Antibody Fv variants against ribosomal protein uL24

The target is large ribosomal subunit protein uL24 from Cytophagales.

Target sequence: MAINKELPVKLHVKSGDTVKVIAGDERGKTGVIKSVNRVTQRVIVDGLNLVTKHNKPSAKSPQGGITKMEAPMHVSNVQAIDPKTGDRVRKAPVTKKA

Starting Fv, with heavy (HC) and light (LC) chains each numbered sequentially: VH: QVQLQESGPGLVKPSETLSLTCTVSGFSLSDDSGHWVRQAPGKGLEWLGVIFLDEYTNYNTPFTSRLTISVDTSKNQFSLKLSSVTAADTAVYYCARLEQSAFDHWGQGTLVTVSS VL: EIVLTQSPDFQSVTPKEKVTITCRASQSVGEGLHWYQQKPDQSPKLLIKHASELVSGIPSRFSGSGSGTDFTLTINSLEAEDAATYYCQQSFALPYTFGQGTKLEIK

Computed backbone of the complex, before any changes:
């Protein structure tokens, strides 16, 4: 029986993991993942990659406002770490996509 | 502008389930996570757990068997259920939002008393 | 999990004095440590984030320092309204944890 060559993409990180940023402008910083998008292969890391969001007035927020939000990062730019040791944590292998 | 408000019964009988709801405004729960923290009378702050954007949850170790956090994004609410309560669960319960790694917005808190 | 130990547990302080509160983490949290003030019957109020960033609207007499495992909150000239309980909290890893608190009272 042939193995299905288009296996689902498995990511090495999940929400709640502590990660270290290993590339880009946030390199060297750590944070906790608060969301994972498996389709885009991006994560939101709490407190990192902040951008300014200008909220327009609405029924729920008549005054609007300015807030900071974490922008997504590609999963290839983060590495899960063991919070006890700070060492890299090796997760299940990433499967190549077709 | 960001506001959180806890609601639910203030009195719960031992062995029953404590149930609270946090109603949020000024942000969408589809954009950010929700946290629960409690404080027993005269005691310190205790983080209970979080529900993330992808509905993954993480609960503090003592609560893993009794705690459920859930979200209803259509109502912009997240909820806490703590089963099998005892007098030790008497506390003020806060919902909170984490922004830039810190809890910058808290609800006013609601006291839940566990008593017969 | 990461245990945060504050010192002292309690301090009675004369107005205008400098107050120092410490927080020691059981392992490195980098700069992922934050300070809160809580007055009786109120929700906690964020004072300092990321060890040393003063939050907008907080008086400049408050400051924070440290990284790794050892952190300090300083109130440079204590005012009567600063009587409260102070907590540190780490955001390095779940579960998030708080220190046990430091209660300041006015002599």
């Amino acid at each position: 029986m042939a193995i299905n060559k288009e296996l689902p993409v498995k990511l090495h990180v999940k929400s709640g993991d502590t990660v270290k940023v290993i590339a880009g402008d946030e390199r060297g910083k750590t944070g906790v993942i608060k969301s994972v998008n498996r389709v885009t292969q991006r994560v939101i890391v709490d407190g990192l990659n902040l951008v300014t969001k200008h909220n327009k007035p609405s029924a729920k927020s008549p005054q609007g406002g300015i807030t900071k939000m974490e922008a997504p990062m590609h999963v290839s730019n983060v590495q899960a770490i063991d919070p006890k040791t700070g060492d890299r944590v090796r997760k299940a292998p990433v499967t190549k996509k077709a | 502008q960001v506001q959180l408000q806890e609601s639910g019964p203030g009195l719960v009988k031992p062995s029953e389930t404590l149930s609270l709801t946090c109603t949020v405004s000024g942000f969408s729960l589809s954009d950010d996570s929700g946290h629960w923290v409690r404080q027993a009378p005269g005691k310190g702050l205790e983080w209970l757990g979080v529900i993330f954007l992808d509905e993954y949850t993480n609960y503090n170790t003592p609560f893993t068997s009794r705690l459920t956090i859930s979200v209803d994004t259509s109502k912009n609410q997240f909820s806490l259920k703590l089963s099998s309560v005892t007098a030790a669960d008497t506390a003020v319960y806060y919902c909170a939002r984490l922004e830039q790694s810190a809890f910058d917005h808290w609800g006013q808190g609601t006291l839940v008393t566990v008593s017969s | 999990e990461i245990v945060l130990t504050q010192s002292p547990d309690f301090q009675s302080v004369t107005p205008k004095e400098k107050v120092t509160i410490t927080c020691r983490a059981s392992q490195s949290v980098g700069e992922g440590l934050h300070w809160y003030q809580q007055k009786p019957d109120q929700s906690p109020k964020l004072l300092i984030k990321h060890a040393s960033e003063l939050v907008s609207g907080i008086p400049s007499r408050f400051s924070g320092s440290g990284s790794g495992t050892d952190f300090t909150l300083t109130i440079n000239s204590l005012e009567a309204e600063d009587a409260a309980t102070y907590y540190c909290q780490q955001s390095f890893a779940l579960p998030y944890t708080f220190g046990q608190g430091t209660k300041l009272e006015i002599k």

All structures and outcomes here are predictions drawn from modeled interfaces, not measurements.

The first candidate has histidine in place of HC Gln100, in CDR-H3, and ranks better than the start. Glutamine rests against target Leu50. Histidine keeps that contact and adds hydrogen bonds to target Glu70 and, through its own backbone, to target Asp46. Its ring can both pack and hydrogen-bond, which probably suits this partly nonpolar, partly acidic patch. Although HC Tyr56 loses contact with target Ser15, this becomes the running best.

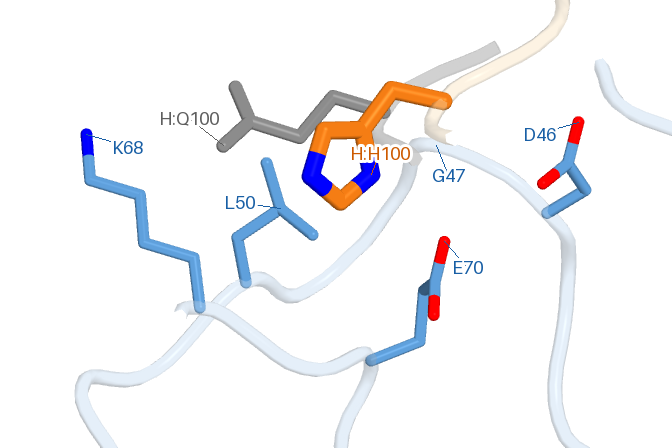
HC Gln100 (gray) and its histidine replacement (orange), with target Asp46, Leu50 and Glu70 (blue). Only one of the repeated predictions is pictured each time, with dashes for its possible hydrogen bonds; the text counts only contacts that most of the models share.

With arginine in place of HC Tyr56 in CDR-H2 and aspartate in place of HC Leu98 in CDR-H3, the next candidate ranks far worse. In the running best, the tyrosine lies against target Thr95 and Lys97, while the leucine only grazes target Asp46. The variant cannot be placed reliably on the target, so contacts do not explain the drop.

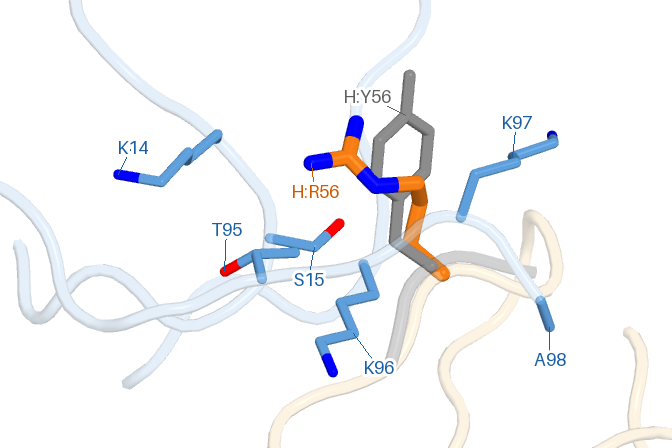
Arginine in place of HC Tyr56, overlaid on the earlier pose, with target Ser15, Thr95 and Lys97.

Glutamine in place of HC Ser101 in CDR-H3, paired with leucine in place of LC Gly32 in CDR-L1, ranks far better. Serine hydrogen-bonds to target Asp46 through both side chain and backbone. Glutamine keeps the backbone bond, reaches the backbones of target Thr30 and Asp46 with its longer side chain, and packs against Asp46 and Gly47. Leucine meets target Thr30, where glycine had no lasting contact. Together they seem to fill out this part of the interface, outweighing lost hydrogen bonds from HC Glu55 and Thr57 to target Ala98 and Lys96. Both mutations carry forward.

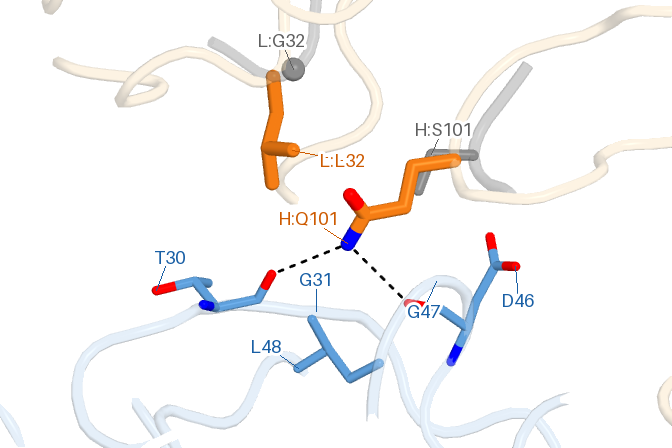
Glutamine in place of HC Ser101 and leucine in place of LC Gly32, with target Thr30, Asp46 and Gly47.

Putting glutamate in place of HC Ser28 in CDR-H1 and phenylalanine in place of LC Leu32 makes the ranking far worse. The serine has no consistent target partner, whereas the leucine sits against target Thr30. An aromatic ring may be too bulky there, but no dependable complex is predicted, and the added charge could also be responsible.

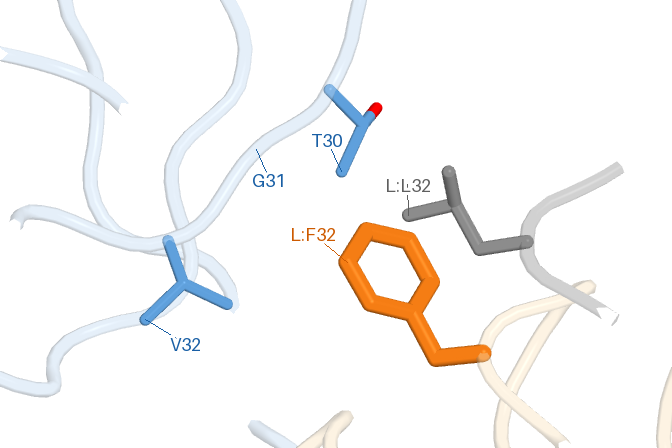
Phenylalanine in place of LC Leu32, with target Thr30, Gly31 and Val32.

Another candidate combines aspartate in place of HC Gly26, histidine in place of HC Leu53 and tyrosine in place of HC Asp54. It ranks far worse. The glycine, in CDR-H1, only brushes target Lys60, but the CDR-H2 pair is well engaged. The leucine bonds backbone to backbone with target Lys34 and packs against Lys34 and Ser35, while HC Asp54 hydrogen-bonds to target Ser15 and the Val36 backbone. Rings may disturb this fit along the target's strand, though the variant's placement is uncertain.

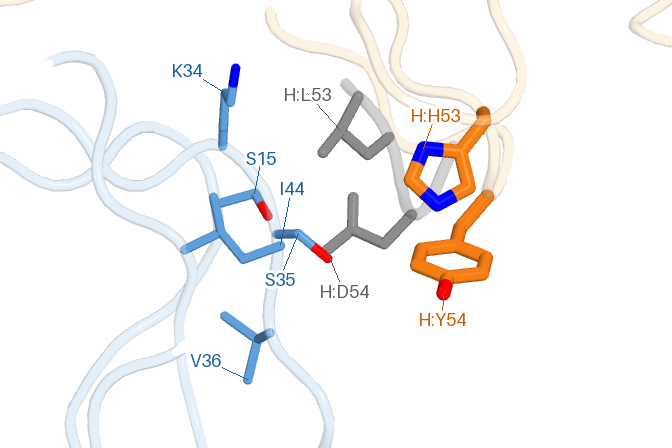
Histidine and tyrosine in place of HC Leu53 and Asp54, overlaid on the earlier pose, with target Ser15, Lys34 and Val36.

Histidine in place of HC Phe52 in CDR-H2, together with valine in place of HC His100, ranks worse. Phenylalanine covers target Ser15, Gly16 and Lys34, and the smaller histidine gives up Gly16. Valine touches target Gly47 and Leu50 but loses the hydrogen bonds to Asp46 and Glu70. HC Gln101 also loses its backbone bond to target Asp46. Either mutation could account for the decline.

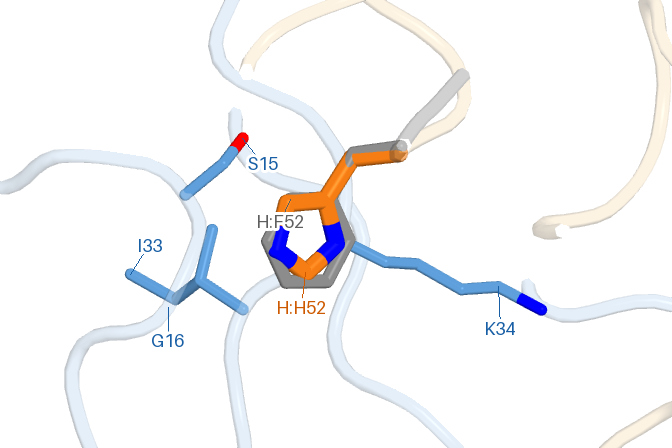
Histidine in place of HC Phe52, with target Ser15, Gly16 and Lys34.

When glutamate in place of HC Ser28 accompanies leucine in place of HC Phe52, the candidate ranks far worse. No trustworthy pose emerges. Leucine may be a poor substitute for a flat ring over target Ser15, Gly16 and Lys34, but the glutamate's effect cannot be separated out.

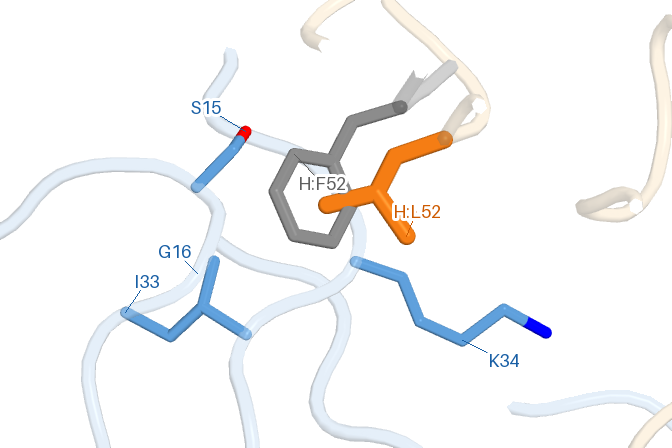
Leucine in place of HC Phe52, with target Ser15, Gly16 and Lys34.

A candidate with aspartate in place of HC Leu53 and asparagine in place of HC Leu98 ranks far worse. Of these leucines, HC Leu53 is the more engaged, lying along target Lys34 and Ser35. A short, charged side chain may not replace that packing, even beside a lysine, though the complex is too uncertain to confirm this.

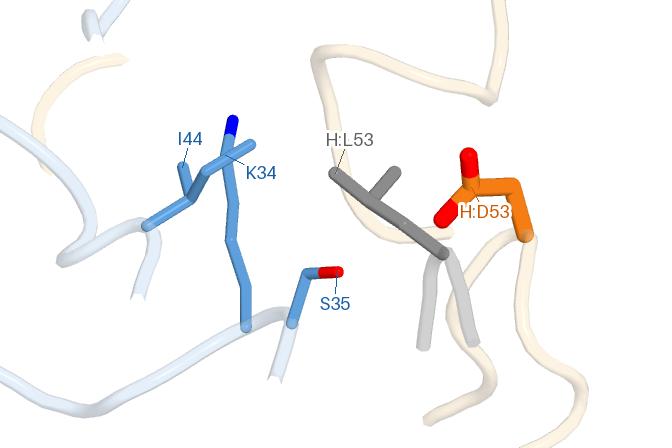
Aspartate in place of HC Leu53, overlaid on the earlier pose, with target Lys34, Ser35 and Ile44.

Asparagine in place of LC Phe92, a single mutation in CDR-L3, ranks far worse. Phenylalanine packs against target Thr18 and Thr30 while its backbone hydrogen-bonds to Thr18. With asparagine, the Fv has no well-defined position on the target. The threonines' methyl groups probably favor a nonpolar partner over a small amide.

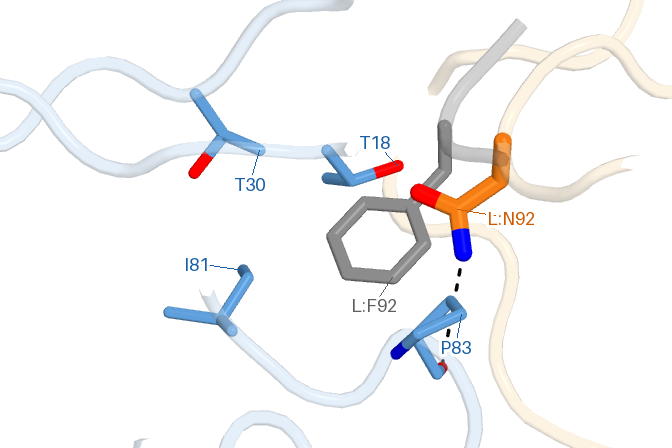
Asparagine in place of LC Phe92, with target Thr18, Thr30 and Pro83.

Next come phenylalanine in place of HC Glu99, leucine in place of HC His100 and glutamate in place of LC Val55. The combination ranks far worse. HC Glu99 only skims target Asp46 and Lys68, and the valine, in CDR-L2, has no stable contact. Leucine cannot reproduce histidine's hydrogen bond to target Glu70, a plausible cost, but without a reliable pose the cause stays open.

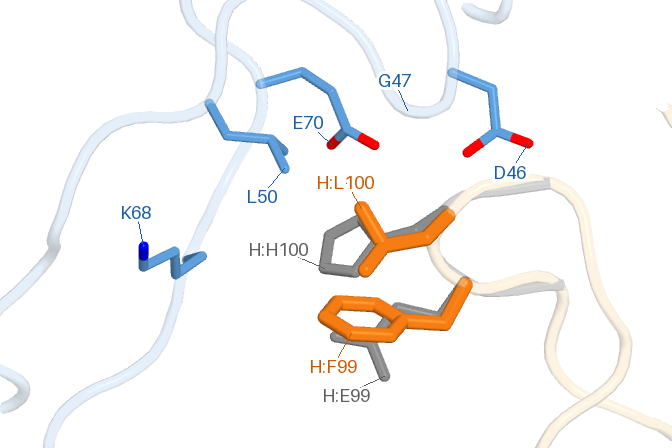
Phenylalanine and leucine in place of HC Glu99 and His100, overlaid on the earlier pose, with target Asp46, Leu50 and Glu70.

Methionine in place of HC Asp31 in CDR-H1, with tryptophan in place of both HC Leu53 and LC Phe92, ranks far worse. The aspartate touches target Met69, the leucine Lys34 and Ser35, and the phenylalanine Thr18 and Thr30. Tryptophan may crowd either strand contact, although the new arrangement is unresolved.

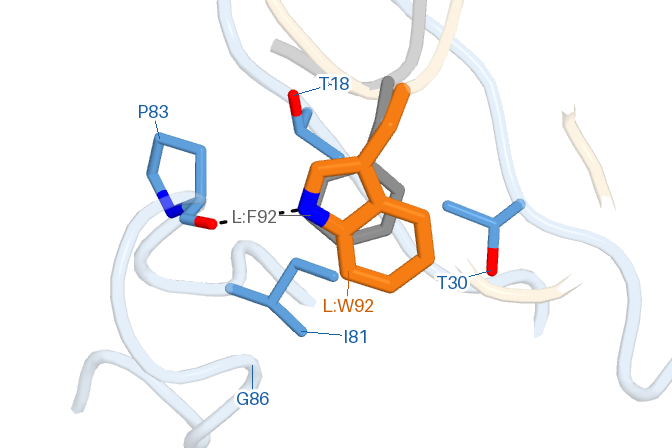
Tryptophan in place of LC Phe92, with target Thr18, Thr30 and Pro83.

With asparagine in place of HC Tyr56, aspartate in place of HC Leu98 and alanine in place of HC Glu99, the candidate ranks better. The old side chains hardly reach the target, and the new ones offer no obvious explanation: asparagine grazes target Ser15, alanine grazes target Asp46, and aspartate brings a like charge near that same Asp46. Elsewhere, HC Phe52, Leu53 and Asp54 gain packing against target Val32, Ile44 and Ser35, respectively, while HC Asp31 loses target Met69. The smaller side chains may let CDR-H2 settle closer. All three mutations enter the running best, so aspartate at HC position 98 is tolerated in this setting.

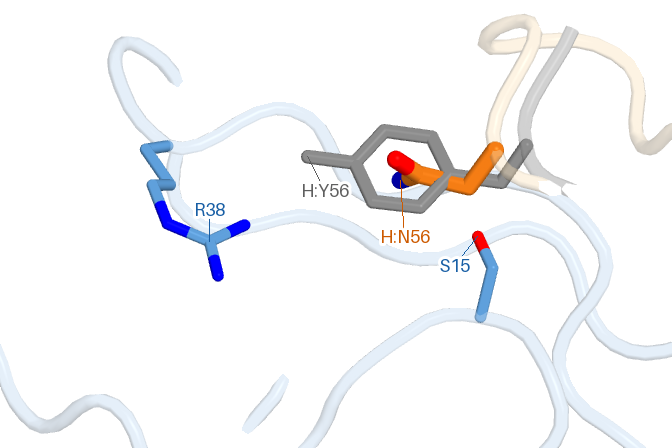
Asparagine in place of HC Tyr56, with target Ser15 and Arg38.

Leucine in place of LC Phe92 leaves the ranking about the same. It preserves the backbone bond to target Thr18 and the packing against Thr18 and Thr30, and also touches target Pro83. Set beside the asparagine result, this suggests that nonpolar bulk matters here more than aromaticity. The running best keeps phenylalanine.

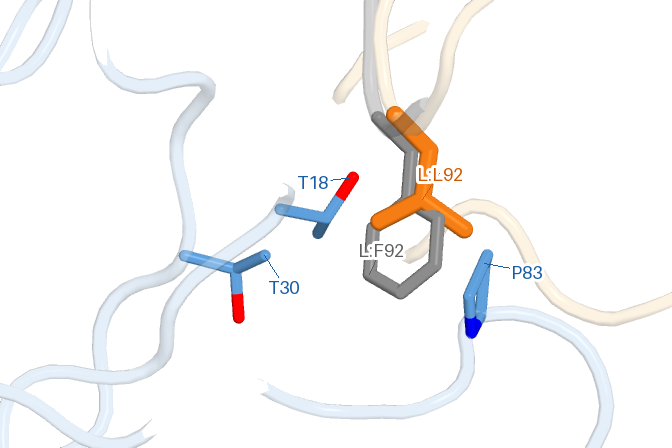
Leucine in place of LC Phe92, with target Thr18, Thr30 and Pro83.

Proline in place of HC Asp32 in CDR-H1, along with glutamate in place of HC Asp98, ranks worse. HC Asp32 forms a salt bridge with target Lys34, despite lying near Glu70, and proline makes no persistent contact. The longer glutamate presses against target Asp46 with the like charge still present, and LC Tyr96 loses target Val32. The missing salt bridge and the contact between acids may both contribute.

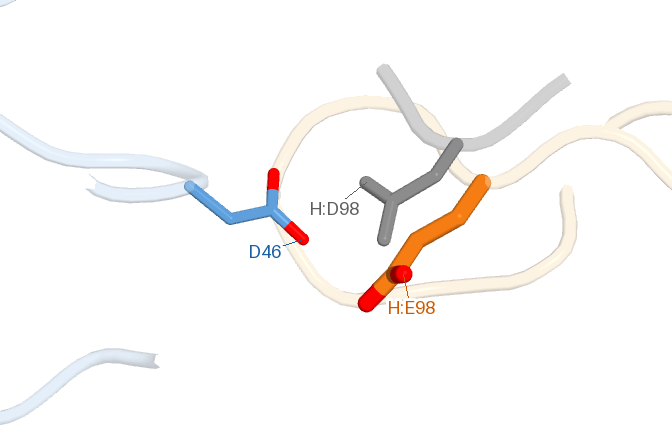
Glutamate in place of HC Asp98, with target Asp46.

On its own, glutamate in place of HC Phe52 ranks far worse. The ring spans target Ser15, Gly16, Val32 and Lys34 in the running best, and the variant yields no credible pose. Any attraction to the lysine apparently cannot repay the lost packing and the cost of burying a charge.

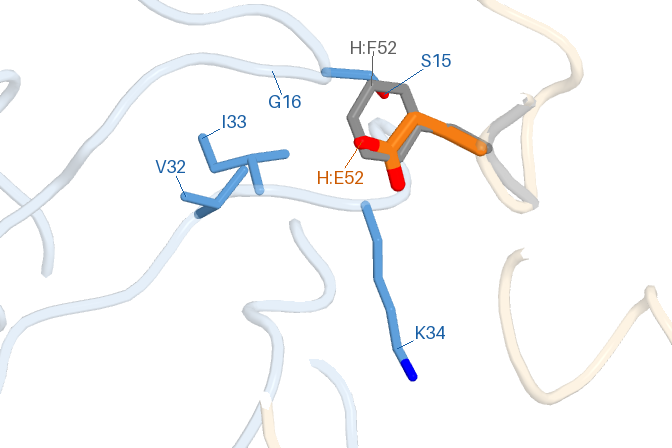
Glutamate in place of HC Phe52, overlaid on the earlier pose, with target Ser15, Gly16, Val32 and Lys34.

A candidate carrying tryptophan in place of HC His100, tyrosine in place of LC Ser91 and threonine in place of LC Phe92 ranks far worse. Tryptophan retains histidine's packing against target Leu50 and Lys68 but loses the hydrogen bonds to Asp46, Glu70 and the Lys68 backbone. Tyrosine, like serine, makes only glancing contact. Threonine keeps the backbone bond to target Thr18 without phenylalanine's packing, and LC Leu32 loses target Thr30. Losses on both chains probably add up.

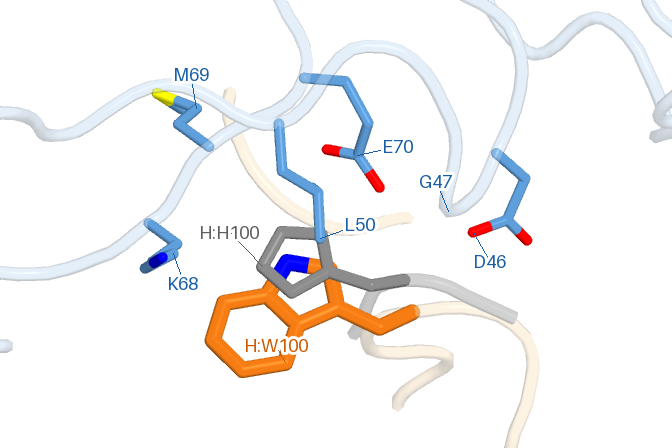
Tryptophan in place of HC His100, with target Asp46, Leu50, Lys68 and Glu70.

The best design overall carries HC Asn56, Asp98, Ala99, His100 and Gln101 with LC Leu32. It ranks far better than the start, and its interface is predicted with confidence.

Final sequence: VH: QVQLQESGPGLVKPSETLSLTCTVSGFSLSDDSGHWVRQAPGKGLEWLGVIFLDENTNYNTPFTSRLTISVDTSKNQFSLKLSSVTAADTAVYYCARDAHQAFDHWGQGTLVTVSS VL: EIVLTQSPDFQSVTPKEKVTITCRASQSVGELLHWYQQKPDQSPKLLIKHASELVSGIPSRFSGSGSGTDFTLTINSLEAEDAATYYCQQSFALPYTFGQGTKLEIK

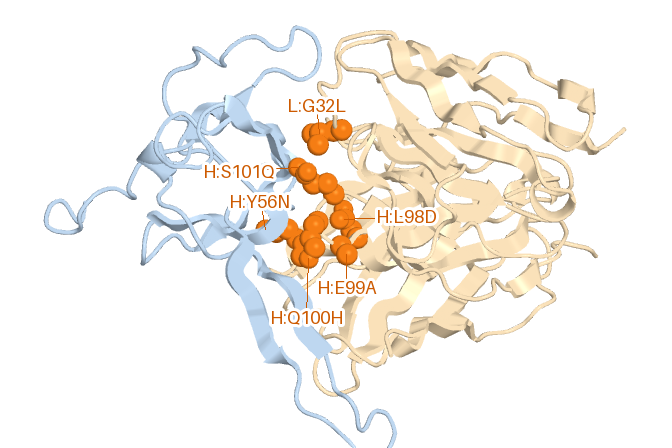
The final complex, with the target pale blue, the binder pale orange and side chains that differ from the start as orange spheres.

Against this target, the predictions favor a CDR-H3 that hydrogen-bonds as well as packs: HC His100 among target Asp46, Leu50, Lys68 and Glu70, and HC Gln101 reaching the target backbone at Thr30 and Asp46. Around target Lys34 and Ser15, they favor aromatic HC Phe52, aliphatic HC Leu53, hydrogen-bonding HC Asp54 and a salt bridge from HC Asp32. Over target Thr18 and Thr30, they favor nonpolar side chains, with phenylalanine or leucine at LC position 92 and leucine at LC position 32.

The clearest things to avoid in the predictions are an acid at HC position 52 and a small polar residue at LC position 92. Candidates that remove the hydrogen bonds of HC His100 or the salt bridge of HC Asp32, or put rings at HC position 53 or LC position 32, also rank worse, though that evidence comes only from combined mutations.